Mutations in a minibinder against a Neisseriaceae HMA domain

An asparagine on a β-strand, its amide able both to donate and to accept hydrogen bonds, lay at the heart of the site on the target, an HMA domain-containing protein from Neisseriaceae. The starting binder, an 88-residue minibinder, met it and the surrounding surface with helices 1 and 2. All structures and effects on binding were computed, and none was measured.

Target sequence: MPQMLIQVAGMANKTDADRLVAKGETVAGVKMVNANHEDGRVVITHGEGFDVEAFKAALNGEGFSA

Starting binder sequence: SNPARAARRKELRAELAARQYLLGNFAQQLKDTPKDYKASLKEIKAKGLPGSAVIAAHQDFVKKMNSRGKGYLVTKARIKEVKAELAQ

Here is the predicted structure of the unmutated complex.
């Protein structure tokens, strides 16, 4: 399964990272999300139907900057 | 040289770096998850929170151990596959 790494601002702590992961896992085509609040990196494992712009929009709706 | 082979190898090397980074994140998360759970239990006790808070903390701990453990194993297996293909 392919992976994509994106930079995301707005994660101050593990709670923010958990919230990001929970929201990201609702996005179509997402199989797994790993977020690291310390470096702002988010790794998305995805399959069929994934659209990175839809993923970023979902995160922006939670107040993150993607 | 074979341009298709070179392009595939470049893709595999990029994936390998990303998967190695991810494996490190899961490994650290697996180390931290029990520590974070114990810290949550100490906070629950100190604040006198109800038994429902204890149940929620345990469910969160189980969920995270399961998901992070699966993520770790899947990532490790994929690294092995990528390395094997690069060795061809």
């Amino acid at each position: 399964m392919p992976q994509m790494l994106i930079q995301v601002a707005g994660m101050a702590n593990k709670t923010d990272a958990d919230r990001l992961v929970a929201k990201g896992e609702t996005v179509a085509g997402v199989k797994m999300v790993n977020a690291n609040h310390e470096d702002g990196r988010v790794v998305i494992t995805h399959g069929e139907g994934f659209d990175v712009e839809a993923f970023k929009a979902a995160l922006n709706g939670e107040g993150f900057s993607a | 040289s074979n341009p298709a082979r070179a392009a595939r190898r470049k893709e595999l090397r990029a994936e390998l770096a990303a998967r190695q980074y991810l494996l490190g994140n899961f490994a650290q998360q697996l180390k931290d998850t029990p520590k974070d759970y114990k810290a949550s239990l100490k906070e629950i006790k100190a604040k006198g929170l109800p038994g429902s808070a204890v149940i929620a903390a345990h469910q969160d701990f189980v969920k995270k151990m399961n998901s992070r453990g699966k993520g770790y194993l899947v990532t490790k297996a994929r690294i092995k596959e990528v390395k094997a293909e690069l060795a061809q």

Design 1 combined A18P, N25D and D36G in binder helix 1, and predicted affinity fell sharply from the starting baseline. Binder N25 had hydrogen-bonded to target N34, D36 had formed a salt bridge with target K14, and A18 had had no stable partner. The mutant could not be placed reliably on the target. Proline may have distorted the helix, aspartate added a charge beside N34, and glycine removed the carboxylate that paired with K14, but their effects could not be separated.

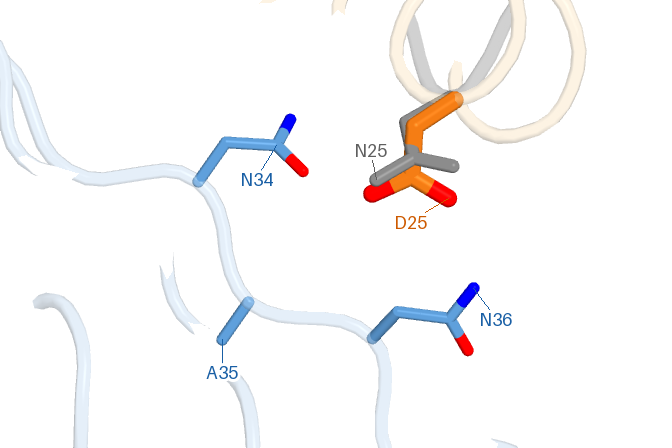
N25D, laid onto the earlier design's pose near target N34, A35 and N36, with the old side chain gray, the new one orange and target residues blue. Dashes in these pictures mark polar contacts in a single prediction; the discussion ignores those that don't recur across predictions.

Design 2, K64R in helix 2, was expected to be a much weaker binder. Binder K64 had formed a salt bridge with D18 on a target helix, and with arginine no trustworthy complex emerged. The positive charge was retained, so the size or geometry of the guanidinium group may have mattered, though the contacts did not explain so large a loss.

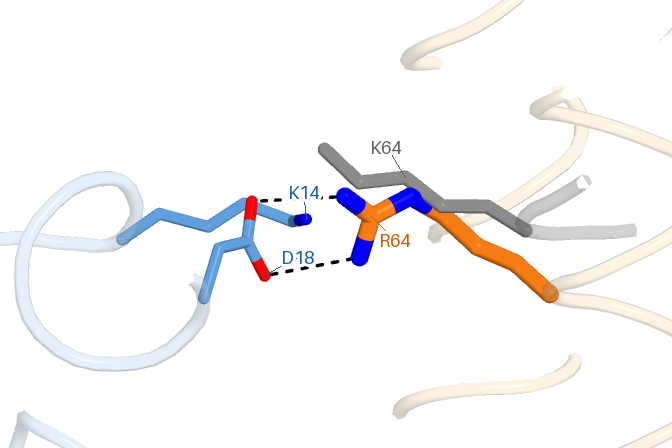
K64R with target K14 and D18.

Design 3 made K64Y, which the calculation strongly disfavored. Tyrosine had no positive charge to offer target D18, and the binding mode was again uncertain. Since arginine had also fared badly, the position seemed to need lysine's slim, flexible shape as well as its charge. The starting sequence remained the baseline.

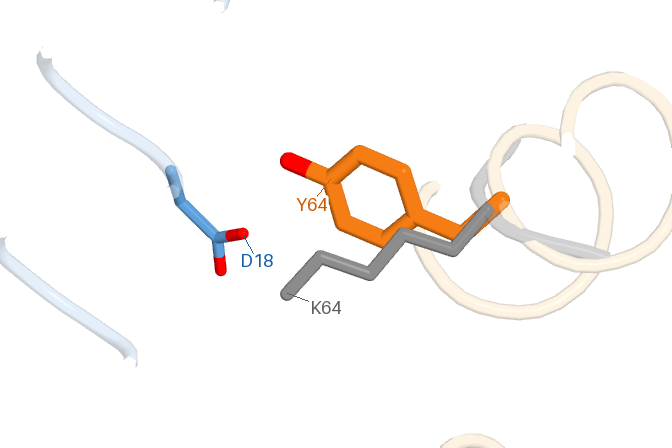
K64Y with target D18.

Design 4 introduced F26L in helix 1, and predicted affinity rose. The phenylalanine had rested against target M32 and N34, whereas leucine only grazed N34. Elsewhere, binder Y21 gained contact with target L5, and binder R68 lost its salt bridge to target D18. Removing the rigid ring may have let helix 1 settle better against the strands. This design became the baseline.

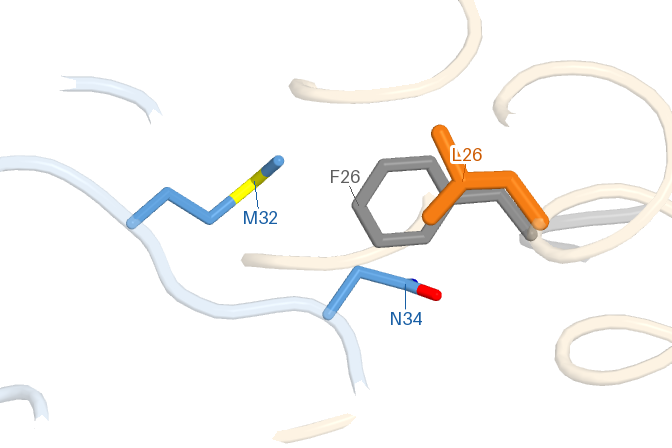
F26L beside target M32 and N34.

Design 5 added E15D and A19 in place of arginine (R19A) in helix 1 and S67R in helix 2, and was expected to be a stronger binder. Binder E15 had made no lasting contact, but D15 lay against target P2 and hydrogen-bonded to the backbone of Q3. Binder R19 had bonded to the backbone of target M1 and leaned on Q3, while A19 scarcely reached Q3. Binder S67 had only brushed target M32, and R67 formed a salt bridge with target E25.

Binder A18 and R78 also came to rest on target Q3 and M1, respectively, while binder D32 lost its salt bridge to target K14. Shorter side chains may have made room for the target's N-terminus, although this comparison could not credit any single mutation. All three were carried forward.

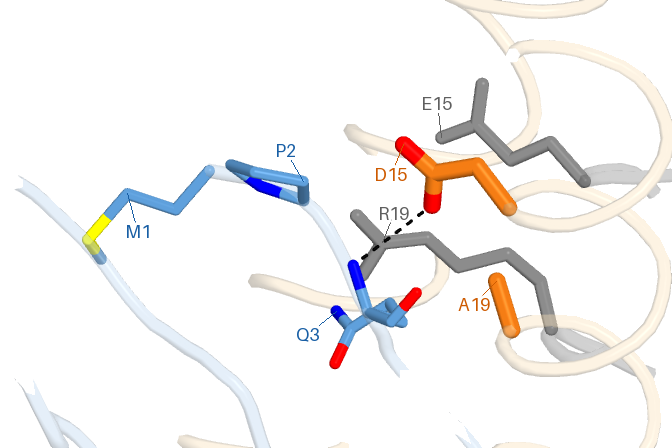
R19A and E15D with target M1, P2 and Q3.

Design 6 was the reversion D15E, and predicted affinity fell. Glutamate still touched target P2 but lost the hydrogen bond to the Q3 backbone, and binder A18 and R78 lost their packing against target Q3 and M1. This isolated a benefit of aspartate, whose shorter side chain probably allowed the neighboring residues a closer fit. The baseline kept D15.

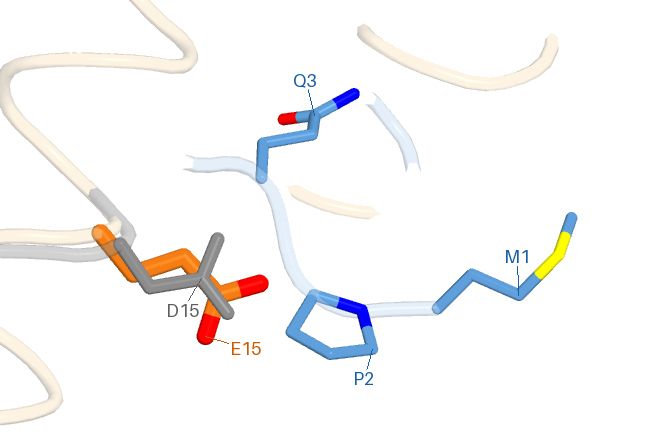
D15E with target M1, P2 and Q3.

Design 7 carried L22N in helix 1, a mutation predicted to be helpful. Leucine had packed against target N34 and V43. Asparagine kept the V43 contact and hydrogen-bonded to target Q3 and N34. Binder A18 gained packing with target M4 and L5, and binder Y21 with target D39, although binder N25 lost its bond to N34. A small amide apparently suited this spot because it could pair with the target's own amides, which leucine could only cover. This design became the baseline.

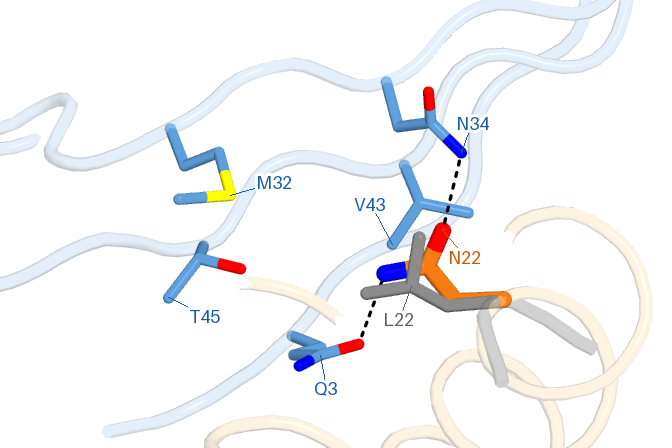
L22N among target Q3, M32, N34, V43 and T45.

Design 8, T75S in helix 2, was predicted to be harmless but brought no clear gain. Threonine had both hydrogen-bonded to and packed against target Q3. Serine kept only the bond, and binder Y21 lost its packing with target D39. The threonine methyl group therefore seemed dispensable, while the need for the hydroxyl went untested. The baseline was unchanged.

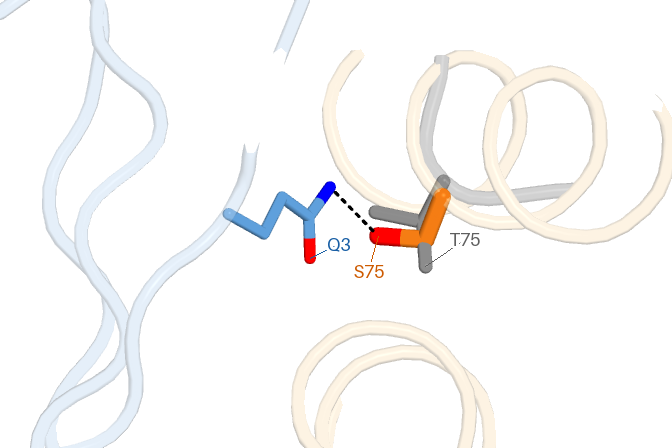
T75S beside target Q3.

Design 9 placed G71F in helix 2 and was expected to be a weaker binder. Glycine had made only marginal contact with target M32, whereas the ring lay across K31, M32 and T45. Other contacts appeared too, including a bond from binder R67 to the K31 backbone. In helix 1, however, L26 shifted from target N34 to M32, N25 lost its bond to target N36, and Y21 lost its packing with target D39. The added bulk seemed to buy new contacts at the expense of more useful ones, and G71 stayed.

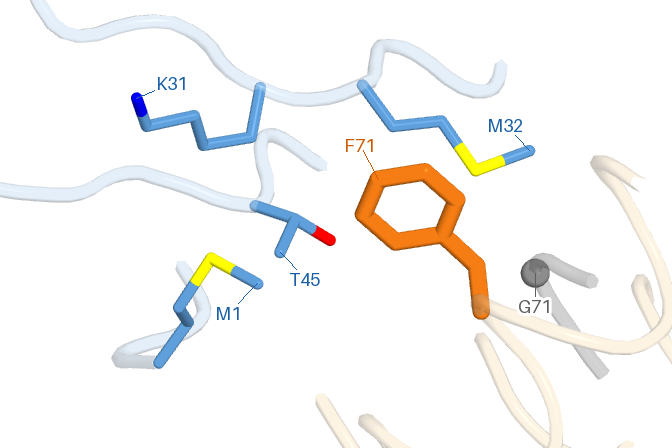
G71F with target M1, K31, M32 and T45.

Design 10 combined D15S, N22T and Q29N in helix 1, and predicted affinity dropped steeply. In the baseline, binder D15 had engaged target P2 and Q3, N22 had bridged target Q3 and N34, and Q29 had hydrogen-bonded to target N34 and the A35 backbone. No dependable placement was found for the mutant. Each replacement was polar but shorter and may have fallen short of its partners, though none could be blamed individually. None was kept.

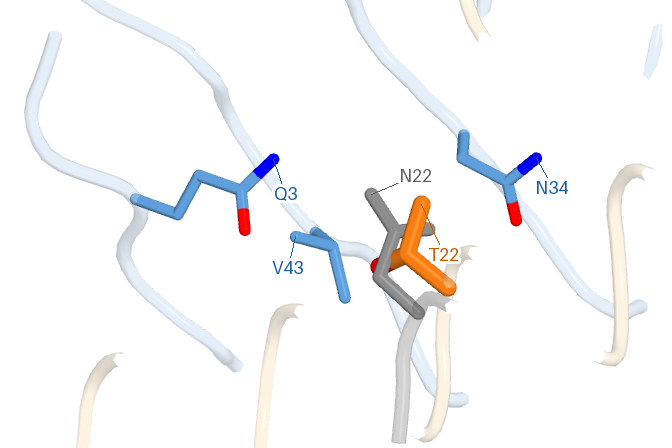
N22T with target Q3, N34 and V43.

Design 11 made Q29E, which was predicted to be harmful. Glutamine's hydrogen bonds to target N34 and the A35 backbone gave way to a faint contact with A35. Binder N22 gained packing against N34, but L26 lost it, and Y21 no longer packed against target D39. Glutamate cannot donate a hydrogen bond, and it probably left an unpaired charge against the strand. The baseline retained Q29.

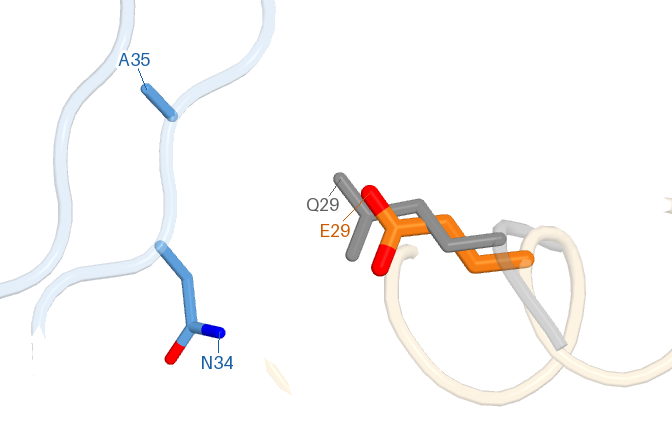
Q29E beside target N34 and A35.

Design 12, N22F, was strongly disfavored by the calculation. The ring covered target Q3, N34 and V43 but could not reproduce asparagine's hydrogen bonds. Binder N25 regained its bond to N34, yet D15 lost its hold on target P2 and Q3, and A18 came off Q3. Like leucine, phenylalanine seemed a poorer match for the target's amides, and its bulk may also have pushed the N-terminal segment away. N22 stayed.

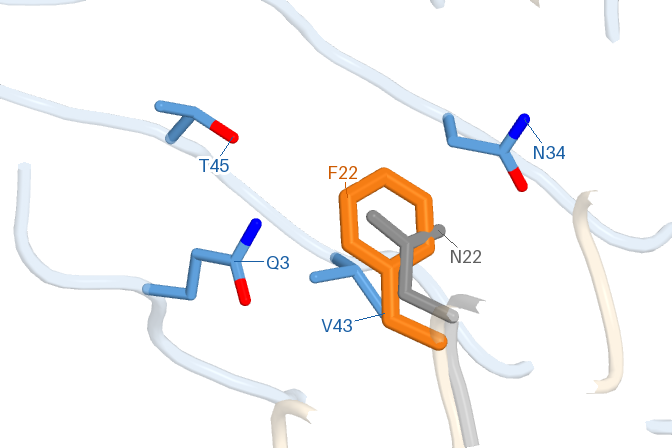
N22F among target Q3, N34, V43 and T45.

Design 13 carried D15H and was expected to be a far weaker binder. Histidine only skimmed target P2 and Q3, without aspartate's backbone hydrogen bond. Binder A18 also lost its packing with target Q3 and M4, and N22 its bond to Q3. The ring presumably fitted poorly where a compact acceptor had helped position the target's N-terminus, and it was not kept.

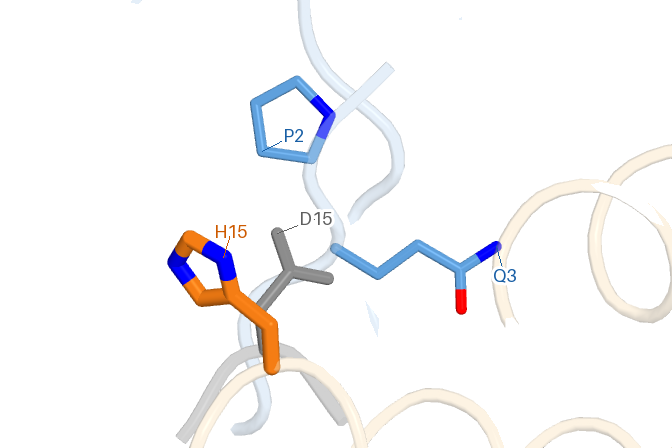
D15H with target P2 and Q3.

Design 14 combined D15E, A19D and D32A in helix 1, and predicted affinity fell a long way. This time E15 preserved the contacts with target P2 and the Q3 backbone. Binder D19 hydrogen-bonded to Q3, which alanine had hardly reached, and A32 gave up aspartate's slight contact with target K14. Meanwhile binder A18 lost its packing with target Q3 and M4, and R78 its bond to the target M1 backbone. As in design 6, a looser fit around A18 was a plausible cost, but the size of the loss could not be assigned to one mutation. The baseline stood.

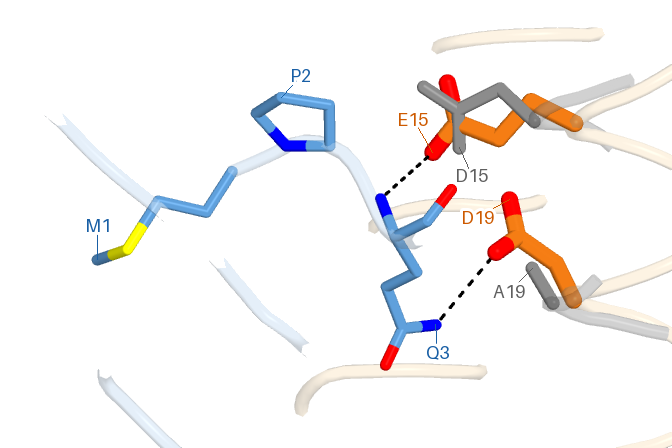
D15E and A19D with target M1, P2 and Q3.

Design 15, Q29T, left predicted affinity about level. Threonine lost the bonds to target N34 and A35 and found no stable partner, and binder Y21 lost its packing with target D39. In possible compensation, binder N22 packed against N34, R67 bonded to the target K31 backbone, and R68 paired again with target D18. Set beside Q29E, this suggested that adding a negative charge here cost more than losing glutamine's bonds. The mutation was not adopted.

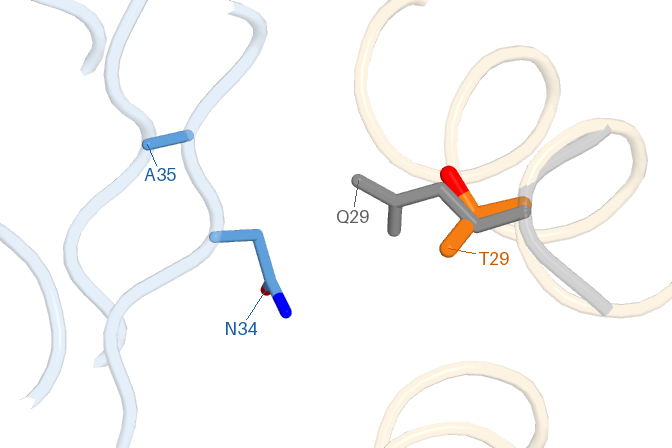
Q29T beside target N34 and A35.

Design 16 made Y21S in helix 1 and was predicted to be roughly neutral. Tyrosine had lain against target L5, D39, R41 and V43 and hydrogen-bonded to N36 and D39, whereas serine just reached R41. The contacts did not explain why losing so much cost so little. The baseline kept Y21.

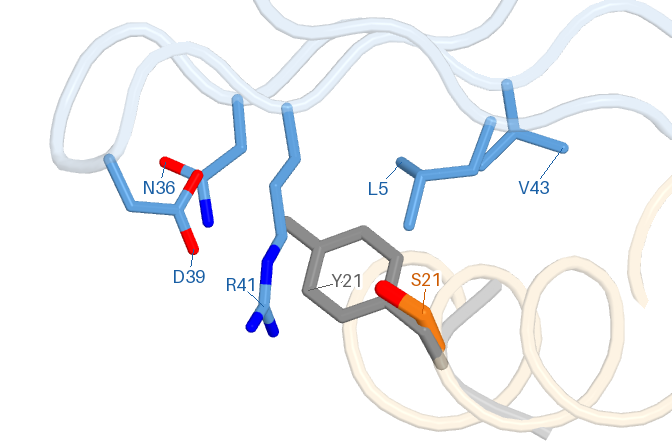
Y21S with target L5, N36, D39, R41 and V43.

The best design overall was design 7, which carried E15D, R19A, L22N, F26L and S67R. Its interface was modelled with confidence, and it was expected to be a much stronger binder than the start.

Final binder sequence: SNPARAARRKELRADLAAAQYNLGNLAQQLKDTPKDYKASLKEIKAKGLPGSAVIAAHQDFVKKMNRRGKGYLVTKARIKEVKAELAQ

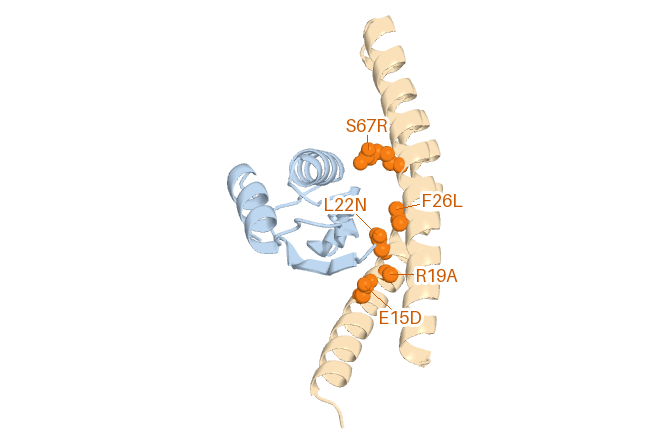
The whole final complex, with the target pale blue, the binder pale orange and the side chains that differ from the start as orange spheres.

Taken together, the predictions favored compact side chains along helix 1 where it met the target's N-terminus and strands. The clearest preferences were aspartate at binder position 15, against target P2 and the Q3 backbone, and asparagine at 22, bridging target Q3 and N34. Leucine was preferred to phenylalanine at 26, and close packing of binder A18 against target Q3, M4 and L5 accompanied the best result. On helix 2, the predictions favored lysine at 64, opposite target D18, and glycine over phenylalanine at 71. Alanine at 19 and arginine at 67, the latter paired with target E25, were favored only as part of a group. Binder Y21, Q29 and T75 all contacted the target, yet individually tolerated serine, threonine and serine, respectively.

The calculations argued against rings at binder positions 15, 22, 64 and 71, glutamate at 15 or 29, and even arginine at 64. They favored a close fit with well-matched hydrogen bonds over simply covering more of the target.